Side-chain preferences of an antibody Fv against a DUF1851 domain-containing protein

The binder covers a patch of helices and loops on a DUF1851 domain-containing protein. This surface is rich in acidic side chains, interspersed with tyrosines, aliphatic residues and arginines. All structures and outcomes here are computed rather than measured, so every statement about binding is a prediction drawn from a modelled interface.

Target sequence: MFYRDLFQVFGPDPLYKEEEGIAILREQYGIEAPEQIFKQIYCGLSNNSEFQTLYGHLNLKSLKWDLVRLKTAEFTKFGRNATYPDYMLEISEDFNACGSKFCIDAREEVANHWLKFGTWAEPPMFIERSLIIPGESGLHLMEGHTILGTLLGAIKYKFVQLADTHELYIASQK

Starting Fv: VH: QITLKESGPTLVKPTQTLTLTCTVSGFSLTKLSVHWIRQPPGKALEWLGVIFPRGKTKYNAAFMSRLTITKDNSKNQVVLTMNNMDPVDTATYYCARLSIFYPGFDYWGQGTLVTVSS VL: DIQMTQSPSSLSASVGDRVTITCKASQDIEDYLAWYQQKPGKAPKLLIYDASTRETGVPDRFSGSGYGTDFTFTISSLQPEDIATYFCQQYDDYPYTFGQGTKLEIK

Predicted complex (target, then binder):
């Protein structure tokens, strides 16, 4: 089962087949991943054309997902190792003249979580760059551009007291 | 196929306003920034500014009093407007994009020479 | 603004020679530096990004090195088609700035 095959499992309207499709991936194909990865990437982005182009070659059974913590300073380089780095960099610049918590997020509960804990509630999702760009090393941001952009903005403009470490999901080769 | 192409006048009189259009194909302006860069004859490239996917802009402070960058995502067009042109603004004007995967200008327009003279 | 000082401004070399061009930043830019090739009447072409990583399709004879303020671009064995102007560009902070360029000619 490759990423390009996920459309055959979830179809054009993946929400109607989320539970069924995830069960097929786990039980019939033996795919192991965190629930957030199944819902947000394998189901939610199963028919996304850009994800199919970038990740279609990945063998999902050969992927290993780890939830890890890294220090704040380690995230600054990830802003350049992302799909569509311009979008995330623009988000980080929203904080240049931030005067209220709504610069962080229009949803009050999300903004309050950053102010209280100095980090994201749900982790971003990375993959080893060597799996998508031959000869490259390091981590590539697959999903979570908004929250990484927020972290980068907080590092640069210091509008919130950041936690020392932050969680991330990493896909690697088994 | 990814392309960028600059269009607009090639001759402008001093004090007039320059308007250049960059037409893009093969990528979305809602996902990638477009930058304007110029090169005076025989001189170094000068970065003018950028328009980001959500429409935010940044300008080189040397030009920001007379420089505006706008876009129309549905028309795939980015527009440079530069007021109060002077003969020292004679240059080849380029639009360019950053790479999807790494920070470098991987695609450039062919450039358009704009001459400012009476 | 971050100033990029490039040297030499021009050089002439024979086919097969090793060519070295340097670029110095006015402040620490880590490895946020690109090298471009520009032929007359053409747009620049990206060769090296992040100081040392070759862009896809760029021949192995082109290389870059450096970190912080001092950067080097090397052509290990000059070819006739390498006649161009070469320049560095920093992307650590706005405004992005470019070196003045090095015009390379074949003897």
């Amino acid at each position: 089962m490759f990423y390009r095959d996920l459309f055959q499992v979830f179809g054009p309207d993946p929400l109607y087949k989320e539970e069924e499709g995830i069960a097929i991936l786990r039980e019939q194909y033996g795919i192991e991943a965190p629930e957030q990865i199944f819902k947000q990437i394998y189901c939610g982005l199963s028919n996304n054309s850009e994800f199919q182009t970038l990740y279609g070659h990945l063998n999902l059974k050969s992927l290993k997902w780890d939830l890890v913590r890294l220090k704040t300073a380690e995230f600054t380089k990830f802003g350049r190792n992302a799909t569509y780095p311009d979008y995330m960099l623009e988000i980080s610049e929203d904080f240049n003249a931030c005067g209220s918590k709504f610069c962080i997020d229009a949803r009050e509960e999300v903004a309050n979580h950053w102010l209280k804990f100095g980090t994201w509630a749900e982790p971003p999702m990375f993959i080893e760059r060597s799996l998508i760009i031959p000869g490259e090393s390091g981590l590539h941001l697959m999903e979570g551009h908004t929250i990484l952009g927020t972290l980068l903005g907080a590092i640069k403009y210091k509008f919130v007291q950041l936690a020392d470490t932050h969680e991330l999901y990493i896909a690697s080769q088994k | 196929q990814i392309t960028l192409k600059e269009s607009g006048p090639t001759l402008v009189k001093p004090t007039q306003t320059l308007t250049l259009t960059c037409t893009v194909s093969g990528f979305s302006l809602t996902k990638l920034s477009v930058h304007w860069i110029r090169q005076p004859p025989g001189k170094a490239l000068e970065w003018l500014g950028v328009i980001f996917p959500r429409g935010k802009t940044k300008y080189n402070a040397a030009f920001m009093s007379r420089l505006t960058i706008t876009k129309d995502n549905s028309k795939n067009q980015v527009v440079l407007t530069m007021n109060n042109m002077d003969p020292v603004d004679t240059a080849t004007y380029y639009c360019a994009r950053l790479s999807i995967f790494y920070p470098g200008f991987d695609y450039w327009g062919q450039g358009t020479l704009v001459t400012v003279s009476s | 603004d971050i100033q990029m000082t490039q040297s030499p401004s021009s050089l002439s070399a024979s086919v097969g020679d090793r060519v070295t061009i340097t670029c110095k930043a006015s402040q620490d830019i880590e490895d946020y530096l690109a090298w471009y090739q520009q032929k007359p009447g053409k747009a620049p072409k990206l060769l090296i990004y992040d100081a040392s990583t070759r862009e896809t399709g760029v021949p192995d004879r082109f290389s870059g090195s450096g970190y912080g303020t001092d950067f080097t671009f090397t052509i290990s064995s000059l070819q006739p088609e390498d006649i161009a102007t070469y320049f560095c560009q920093q992307y650590d902070d706005y405004p992005y700035t470019f070196g003045q360029g090095t015009k390379l000619e074949i003897k």

Binder residues carry the prefix H: or L: for the heavy or light chain, and target residues carry none. Numbering is sequential along each chain and follows no antibody scheme. At the outset, the three heavy-chain CDR loops make most of the contacts. Each step modifies the current lead, initially the starting Fv, and is ranked against it.

1. The first step combines H:R54N + L:Y32R. In CDR-H2, H:Arg54 lies against Tyr87, Glu90 and Ile91 and forms salt bridges with Glu90 and Asp94, while L:Tyr32 in CDR-L1 rests on Arg80. The variant ranks lower and is set aside. It cannot be placed reliably on the target, so its contacts are unknown. Asparagine gives up a charge suited to the acidic helix, and the new arginine may repel Arg80, but the two effects cannot be separated.

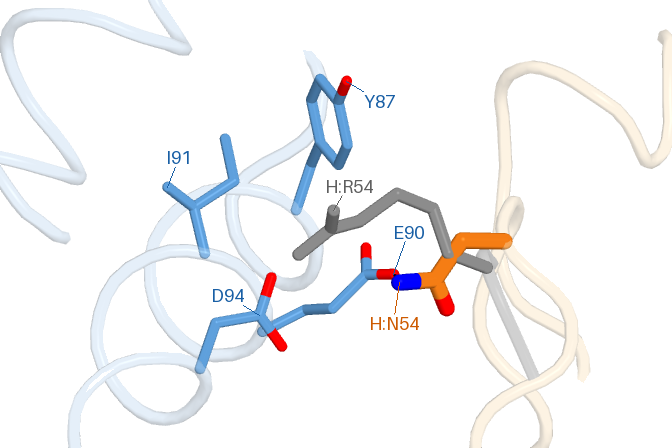
The H:R54N site, with the old side chain in gray, the new one in orange, and target residues Tyr87, Glu90, Ile91 and Asp94 in blue. These views use one predicted model apiece and draw its polar contacts as dashes; some don't hold up in repeat predictions, and the text doesn't count them.

2. L:D93R reverses a charge in CDR-L3, where L:Asp93 has no persistent contact with the target. This design ranks far higher and becomes the current lead. The arginine finds no steady partner either, but the binder shifts: H:Ile100 now meets Glu50, Thr53 and Leu54, while H:Lys31 loses its salt bridge to Glu50 and H:Lys56 its packing against Glu93. A more positive binder may suit this acidic surface, although no direct contact of the new residue explains the gain.

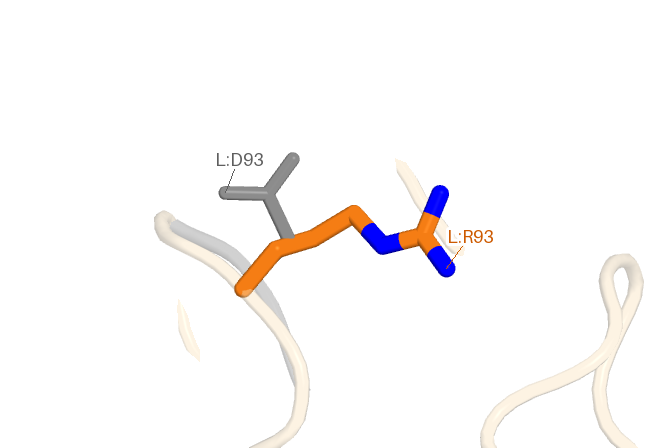
L:D93R, with the old binder overlaid on the new pose and no target residue near enough to draw.

3. H:F101Y adds a hydroxyl to the CDR-H3 ring that sits against Thr53, Leu54 and Ile133. The ranking is essentially unchanged, and the lead keeps phenylalanine. Tyrosine preserves that packing and hydrogen-bonds to the backbone of Thr53, while its own backbone bonds to Arg129. The new bonds may only repay the cost of removing polar groups from water.

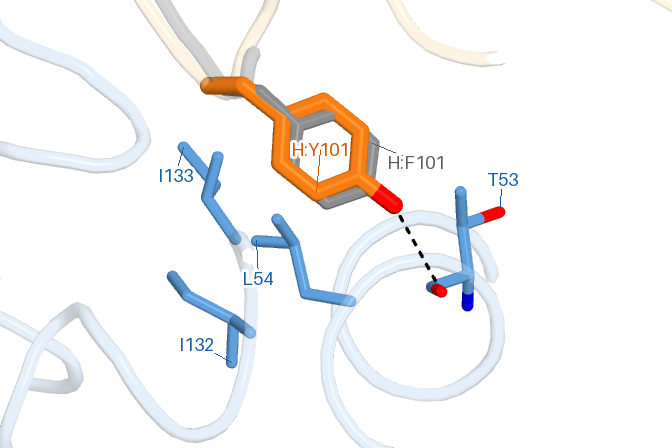
H:F101Y among Thr53, Leu54, Ile132 and Ile133.

4. H:L32Y + H:F101Y pairs the same ring edit with one in CDR-H1, where H:Leu32 touches Tyr84. Together they rank lower, and neither is kept. H:Tyr32 contacts Tyr84 and Glu50, hydrogen-bonding to the latter, and H:Tyr101 behaves as before, but H:Ile100 loses Thr53. Because H:F101Y alone is neutral, the edit at H:Leu32 is the likely cause, perhaps because a ring fits this space less well.

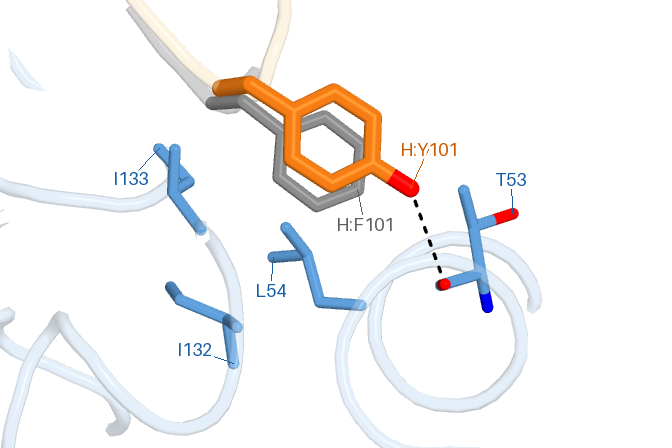
The H:F101Y edit of this pair, shown with Thr53, Leu54, Ile132 and Ile133.

5. H:P103D + L:Y49V alters two marginal contacts: H:Pro103 in CDR-H3 grazes Arg80, and the framework residue L:Tyr49 only brushes Ile133. The pair ranks higher, and both edits join L:D93R in the current lead. H:Asp103 lies against Arg80 and forms a salt bridge with it, whereas L:Val49 makes no lasting contact. The new charge pair is the most plausible source of the gain, though this step alone cannot apportion the credit.

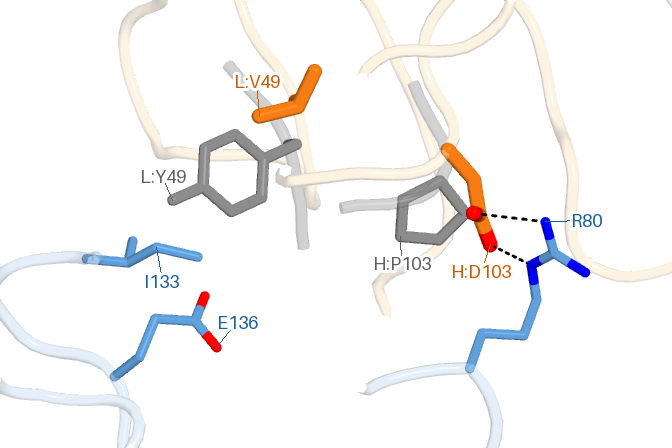
H:P103D + L:Y49V beside Arg80, Ile133 and Glu136.

6. H:L32H replaces a leucine that, in the current lead, touches both Glu50 and Tyr84. The result ranks far lower. Histidine keeps Tyr84 and hydrogen-bonds to Glu50, but CDR-H3 contacts change: H:Phe101 leaves Thr53, H:Tyr102 trades Ile133 for Pro85 and Asp86, and H:Asp103 loses its packing against Arg80. Leucine, which is retained, may help seat the neighbouring loop in a way that the polar ring does not.

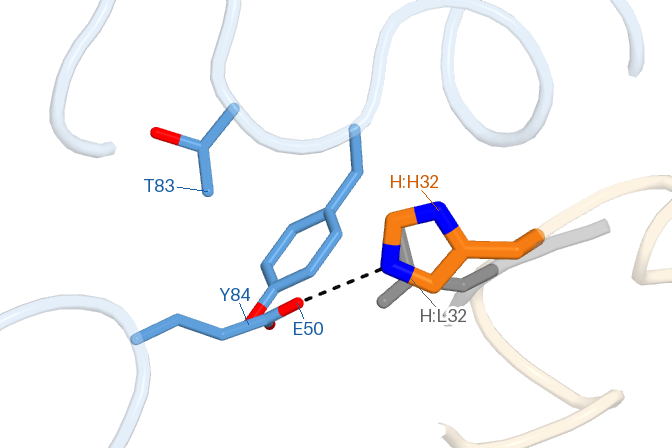
H:L32H with Glu50, Thr83 and Tyr84.

7. H:F52Y + H:F101W enlarges two aromatic residues. H:Phe52 in CDR-H2 covers Asp86 and Glu90, while H:Phe101 contacts Thr53, Leu54 and Ile133 and bonds through its backbone to Arg129. Ranking far lower, the combination is dropped. H:Tyr52 keeps the same partners. H:Trp101 holds Leu54 and Ile133 and reaches Ile132 and His140, but lacks the Thr53 contact and the Arg129 bond. The larger change is at the tryptophan, though either edit could contribute.

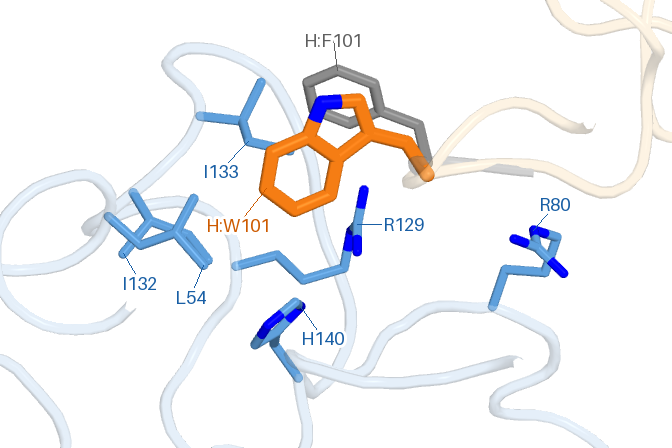
H:F101W near Leu54, Arg129, Ile132, Ile133 and His140, with the old binder overlaid on the new pose.

8. H:F101W is now made alone, at the ring lying on Thr53, Leu54 and Ile133. It too ranks far lower and is discarded. Tryptophan again exchanges Thr53 for Ile132 and His140, this time keeping the Arg129 bond. H:Lys31 regains its salt bridge to Glu50, but H:Leu32 loses both partners and H:Phe52 loses Asp86. The indole seems too bulky to fit without disturbing other loops. It suffices for a large drop, which leaves the effect of H:F52Y unresolved.

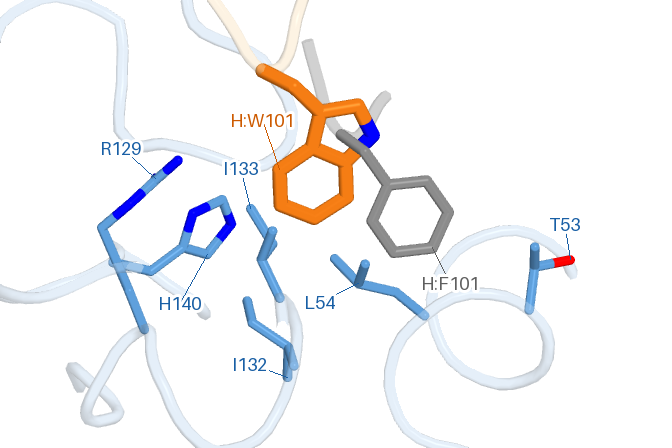
H:F101W surrounded by Thr53, Leu54, Arg129, Ile132, Ile133 and His140.

9. H:Y102G removes the CDR-H3 side chain that leans on Ile133. The design ranks far lower, so tyrosine stays. Glycine makes only glancing contact with Pro85, and the binder moves, with H:Ile100 leaving Glu50 and Thr53 for Thr83 and the backbone of Tyr84. Lost hydrophobic contact and a more flexible loop probably both play a part.

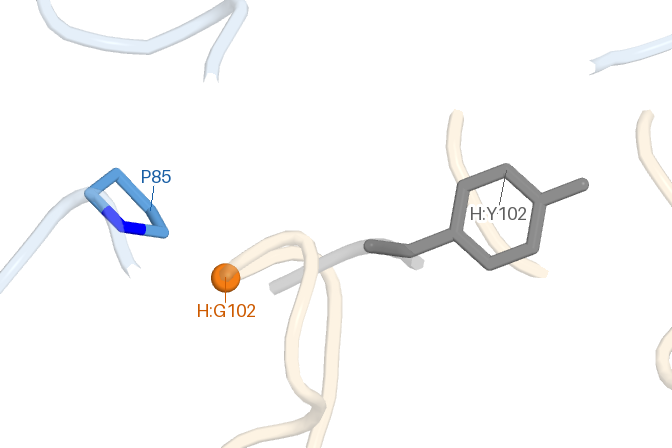
H:Y102G and Pro85, with the old binder superposed on the new pose.

10. H:I100P substitutes the CDR-H3 isoleucine that spans Glu50, Thr53 and Leu54. This variant ranks far lower than the current lead and is not kept. No dependable pose emerges, so any explanation rests on general chemistry: proline has less reach than isoleucine, lacks a backbone NH and may force the loop into another shape.

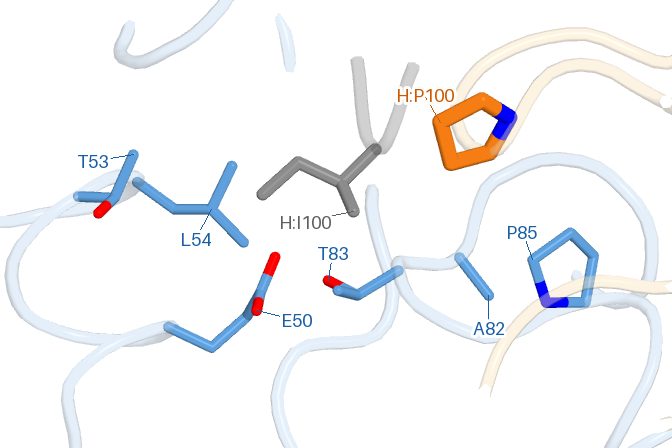
H:I100P with Glu50, Thr53, Leu54, Ala82, Thr83 and Pro85.

11. H:G26R + H:L32Y changes CDR-H1 at a glycine that skims Ser49 and Glu50 and at the leucine touching Glu50 and Tyr84. The two edits rank far lower and are left behind. The binder's placement is too uncertain to assign contacts. The result agrees with step 4 in casting doubt on the tyrosine, but replacing glycine could also strain the loop.

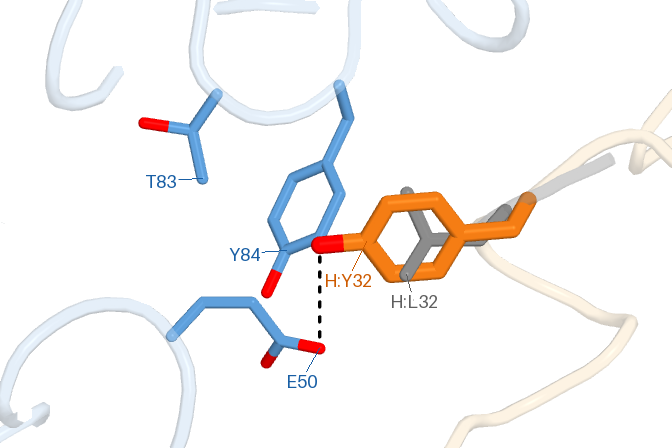
The H:L32Y edit of this pair, beside Glu50, Thr83 and Tyr84.

12. H:D103P restores the original proline in place of the aspartate paired with Arg80. The reversion ranks far lower, and aspartate remains. Although it yields no trustworthy pose, it isolates this position and supports the salt bridge as the source of the gain in step 5. Proline is compatible with a defined pose in the earlier leads, which carry L:Tyr49, so the size of the loss may depend on having valine there.

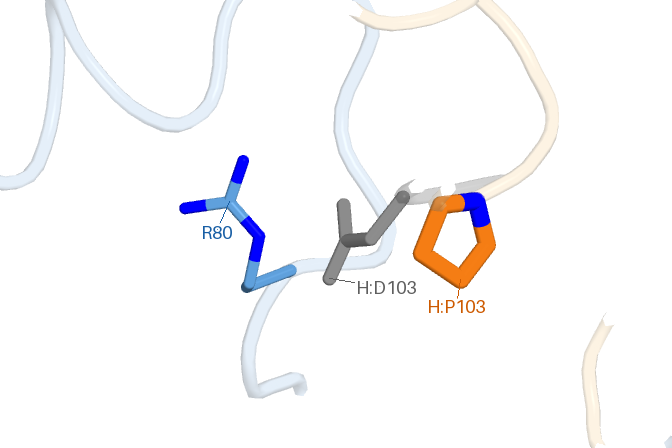
H:D103P and Arg80, with the variant laid onto the earlier design's pose.

13. H:L32Y is tested by itself, replacing the leucine against Glu50 and Tyr84. It ranks far lower, leaving the current lead in place. The modelled complex is again unreliable, but tyrosine evidently causes a large drop without H:G26R. As with histidine, a rigid ring appears to be a poor substitute for the branched aliphatic shape.

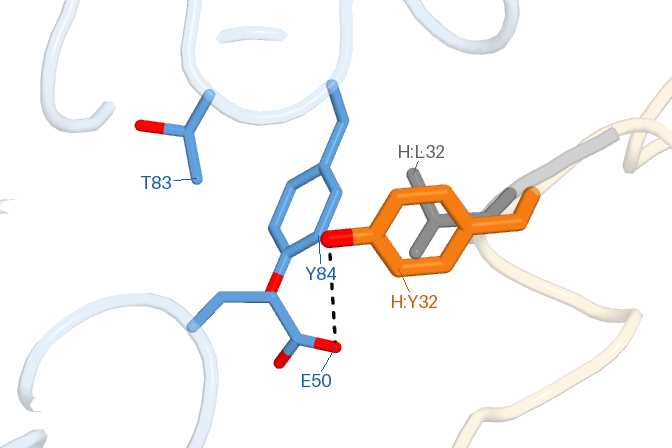
H:L32Y alone, with Glu50, Thr83 and Tyr84.

14. H:I100E puts a carboxylate where isoleucine meets Glu50, Thr53 and Leu54. The edit ranks lower and is not adopted. In a shifted pose, glutamate only just reaches Arg80 and Pro85; H:Leu32 loses its contacts, and H:Lys31 pairs with Glu50 again. An acid is presumably unwelcome beside Glu50 and the nonpolar Leu54. Together with the proline result, this suggests a need for a projecting hydrophobic side chain.

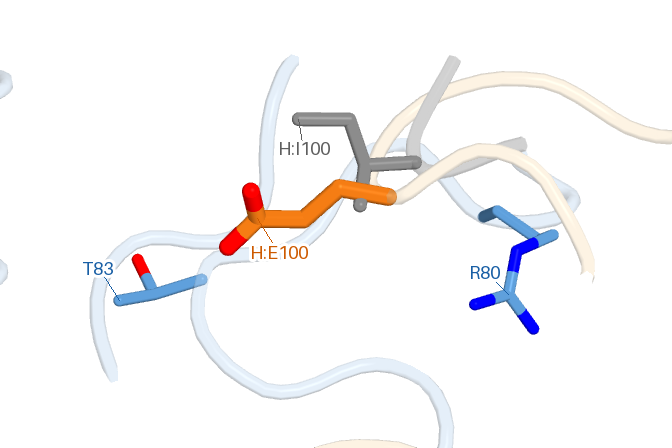
H:I100E near Arg80 and Thr83, with the old binder overlaid on the new pose.

15. H:L32M exchanges the leucine on Glu50 and Tyr84 for an unbranched residue of similar size. Methionine ranks lower, and leucine is kept. The new side chain still touches Tyr84 but no longer Glu50. Hydrophobicity alone thus seems insufficient, and a preference for leucine's particular shape would account for all the replacements tried here.

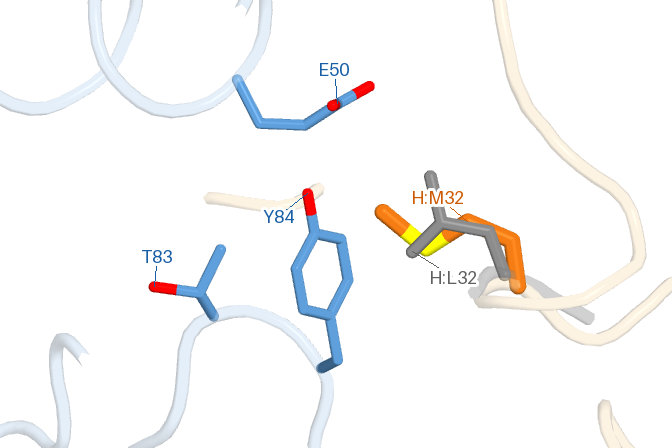
H:L32M next to Glu50, Thr83 and Tyr84.

16. H:F52S swaps the ring covering Asp86 and Glu90 for a small polar group. The variant ranks far lower, and the current lead stands. With no well-defined pose, the reason is conjectural, but serine is probably too short to replace the broad contact that phenylalanine makes along the helix.

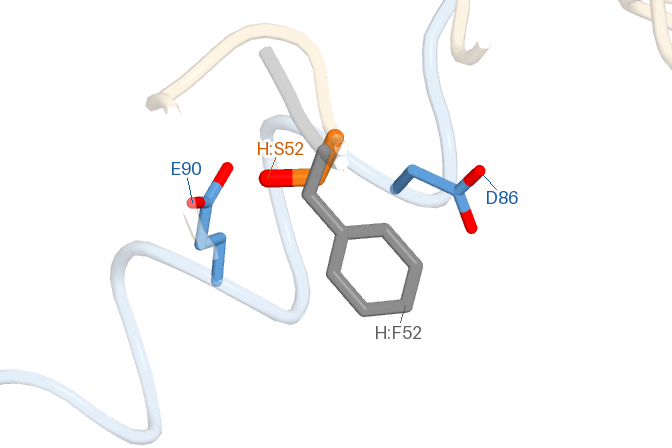
H:F52S with Asp86 and Glu90, the variant laid onto the earlier design's pose.

The best design overall is the lead from step 5, carrying H:P103D + L:Y49V + L:D93R. It ranks far higher than the starting Fv, and its interface is predicted with moderate confidence.

Final Fv: VH: QITLKESGPTLVKPTQTLTLTCTVSGFSLTKLSVHWIRQPPGKALEWLGVIFPRGKTKYNAAFMSRLTITKDNSKNQVVLTMNNMDPVDTATYYCARLSIFYDGFDYWGQGTLVTVSS VL: DIQMTQSPSSLSASVGDRVTITCKASQDIEDYLAWYQQKPGKAPKLLIVDASTRETGVPDRFSGSGYGTDFTFTISSLQPEDIATYFCQQYDRYPYTFGQGTKLEIK

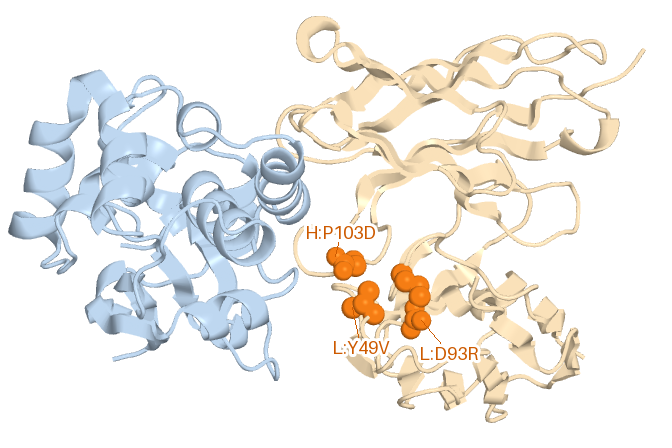
The final complex, with the target in pale blue, the binder in pale orange and the side chains that differ from the start as orange spheres.

For this target, the predictions favor a closely fitted hydrophobic CDR-H3 flanked by complementary charges. H:Ile100 supplies aliphatic contact with Glu50, Thr53 and Leu54. The next position, H:Phe101, takes a single aromatic ring, phenylalanine or tyrosine, against Thr53, Leu54 and Ile133, and H:Tyr102 adds a ring on Ile133. An acid at H:Asp103 answers Arg80. Outside this loop, the preferred residues are a branched H:Leu32 against Glu50 and Tyr84 and an aromatic H:Phe52 over Asp86 and Glu90. The cation of H:Arg54 suits Asp94, although it is never edited alone, and L:Arg93 is strongly favored over aspartate despite having no steady contact.

The predictions disfavor tryptophan in place of H:Phe101, proline or an acid in place of H:Ile100, a return to proline at H:Asp103, and stripping the rings from H:Phe52 or H:Tyr102. They also disfavor polar rings or methionine in place of H:Leu32, where even an added hydrogen bond does not appear to make up for a poorer fit.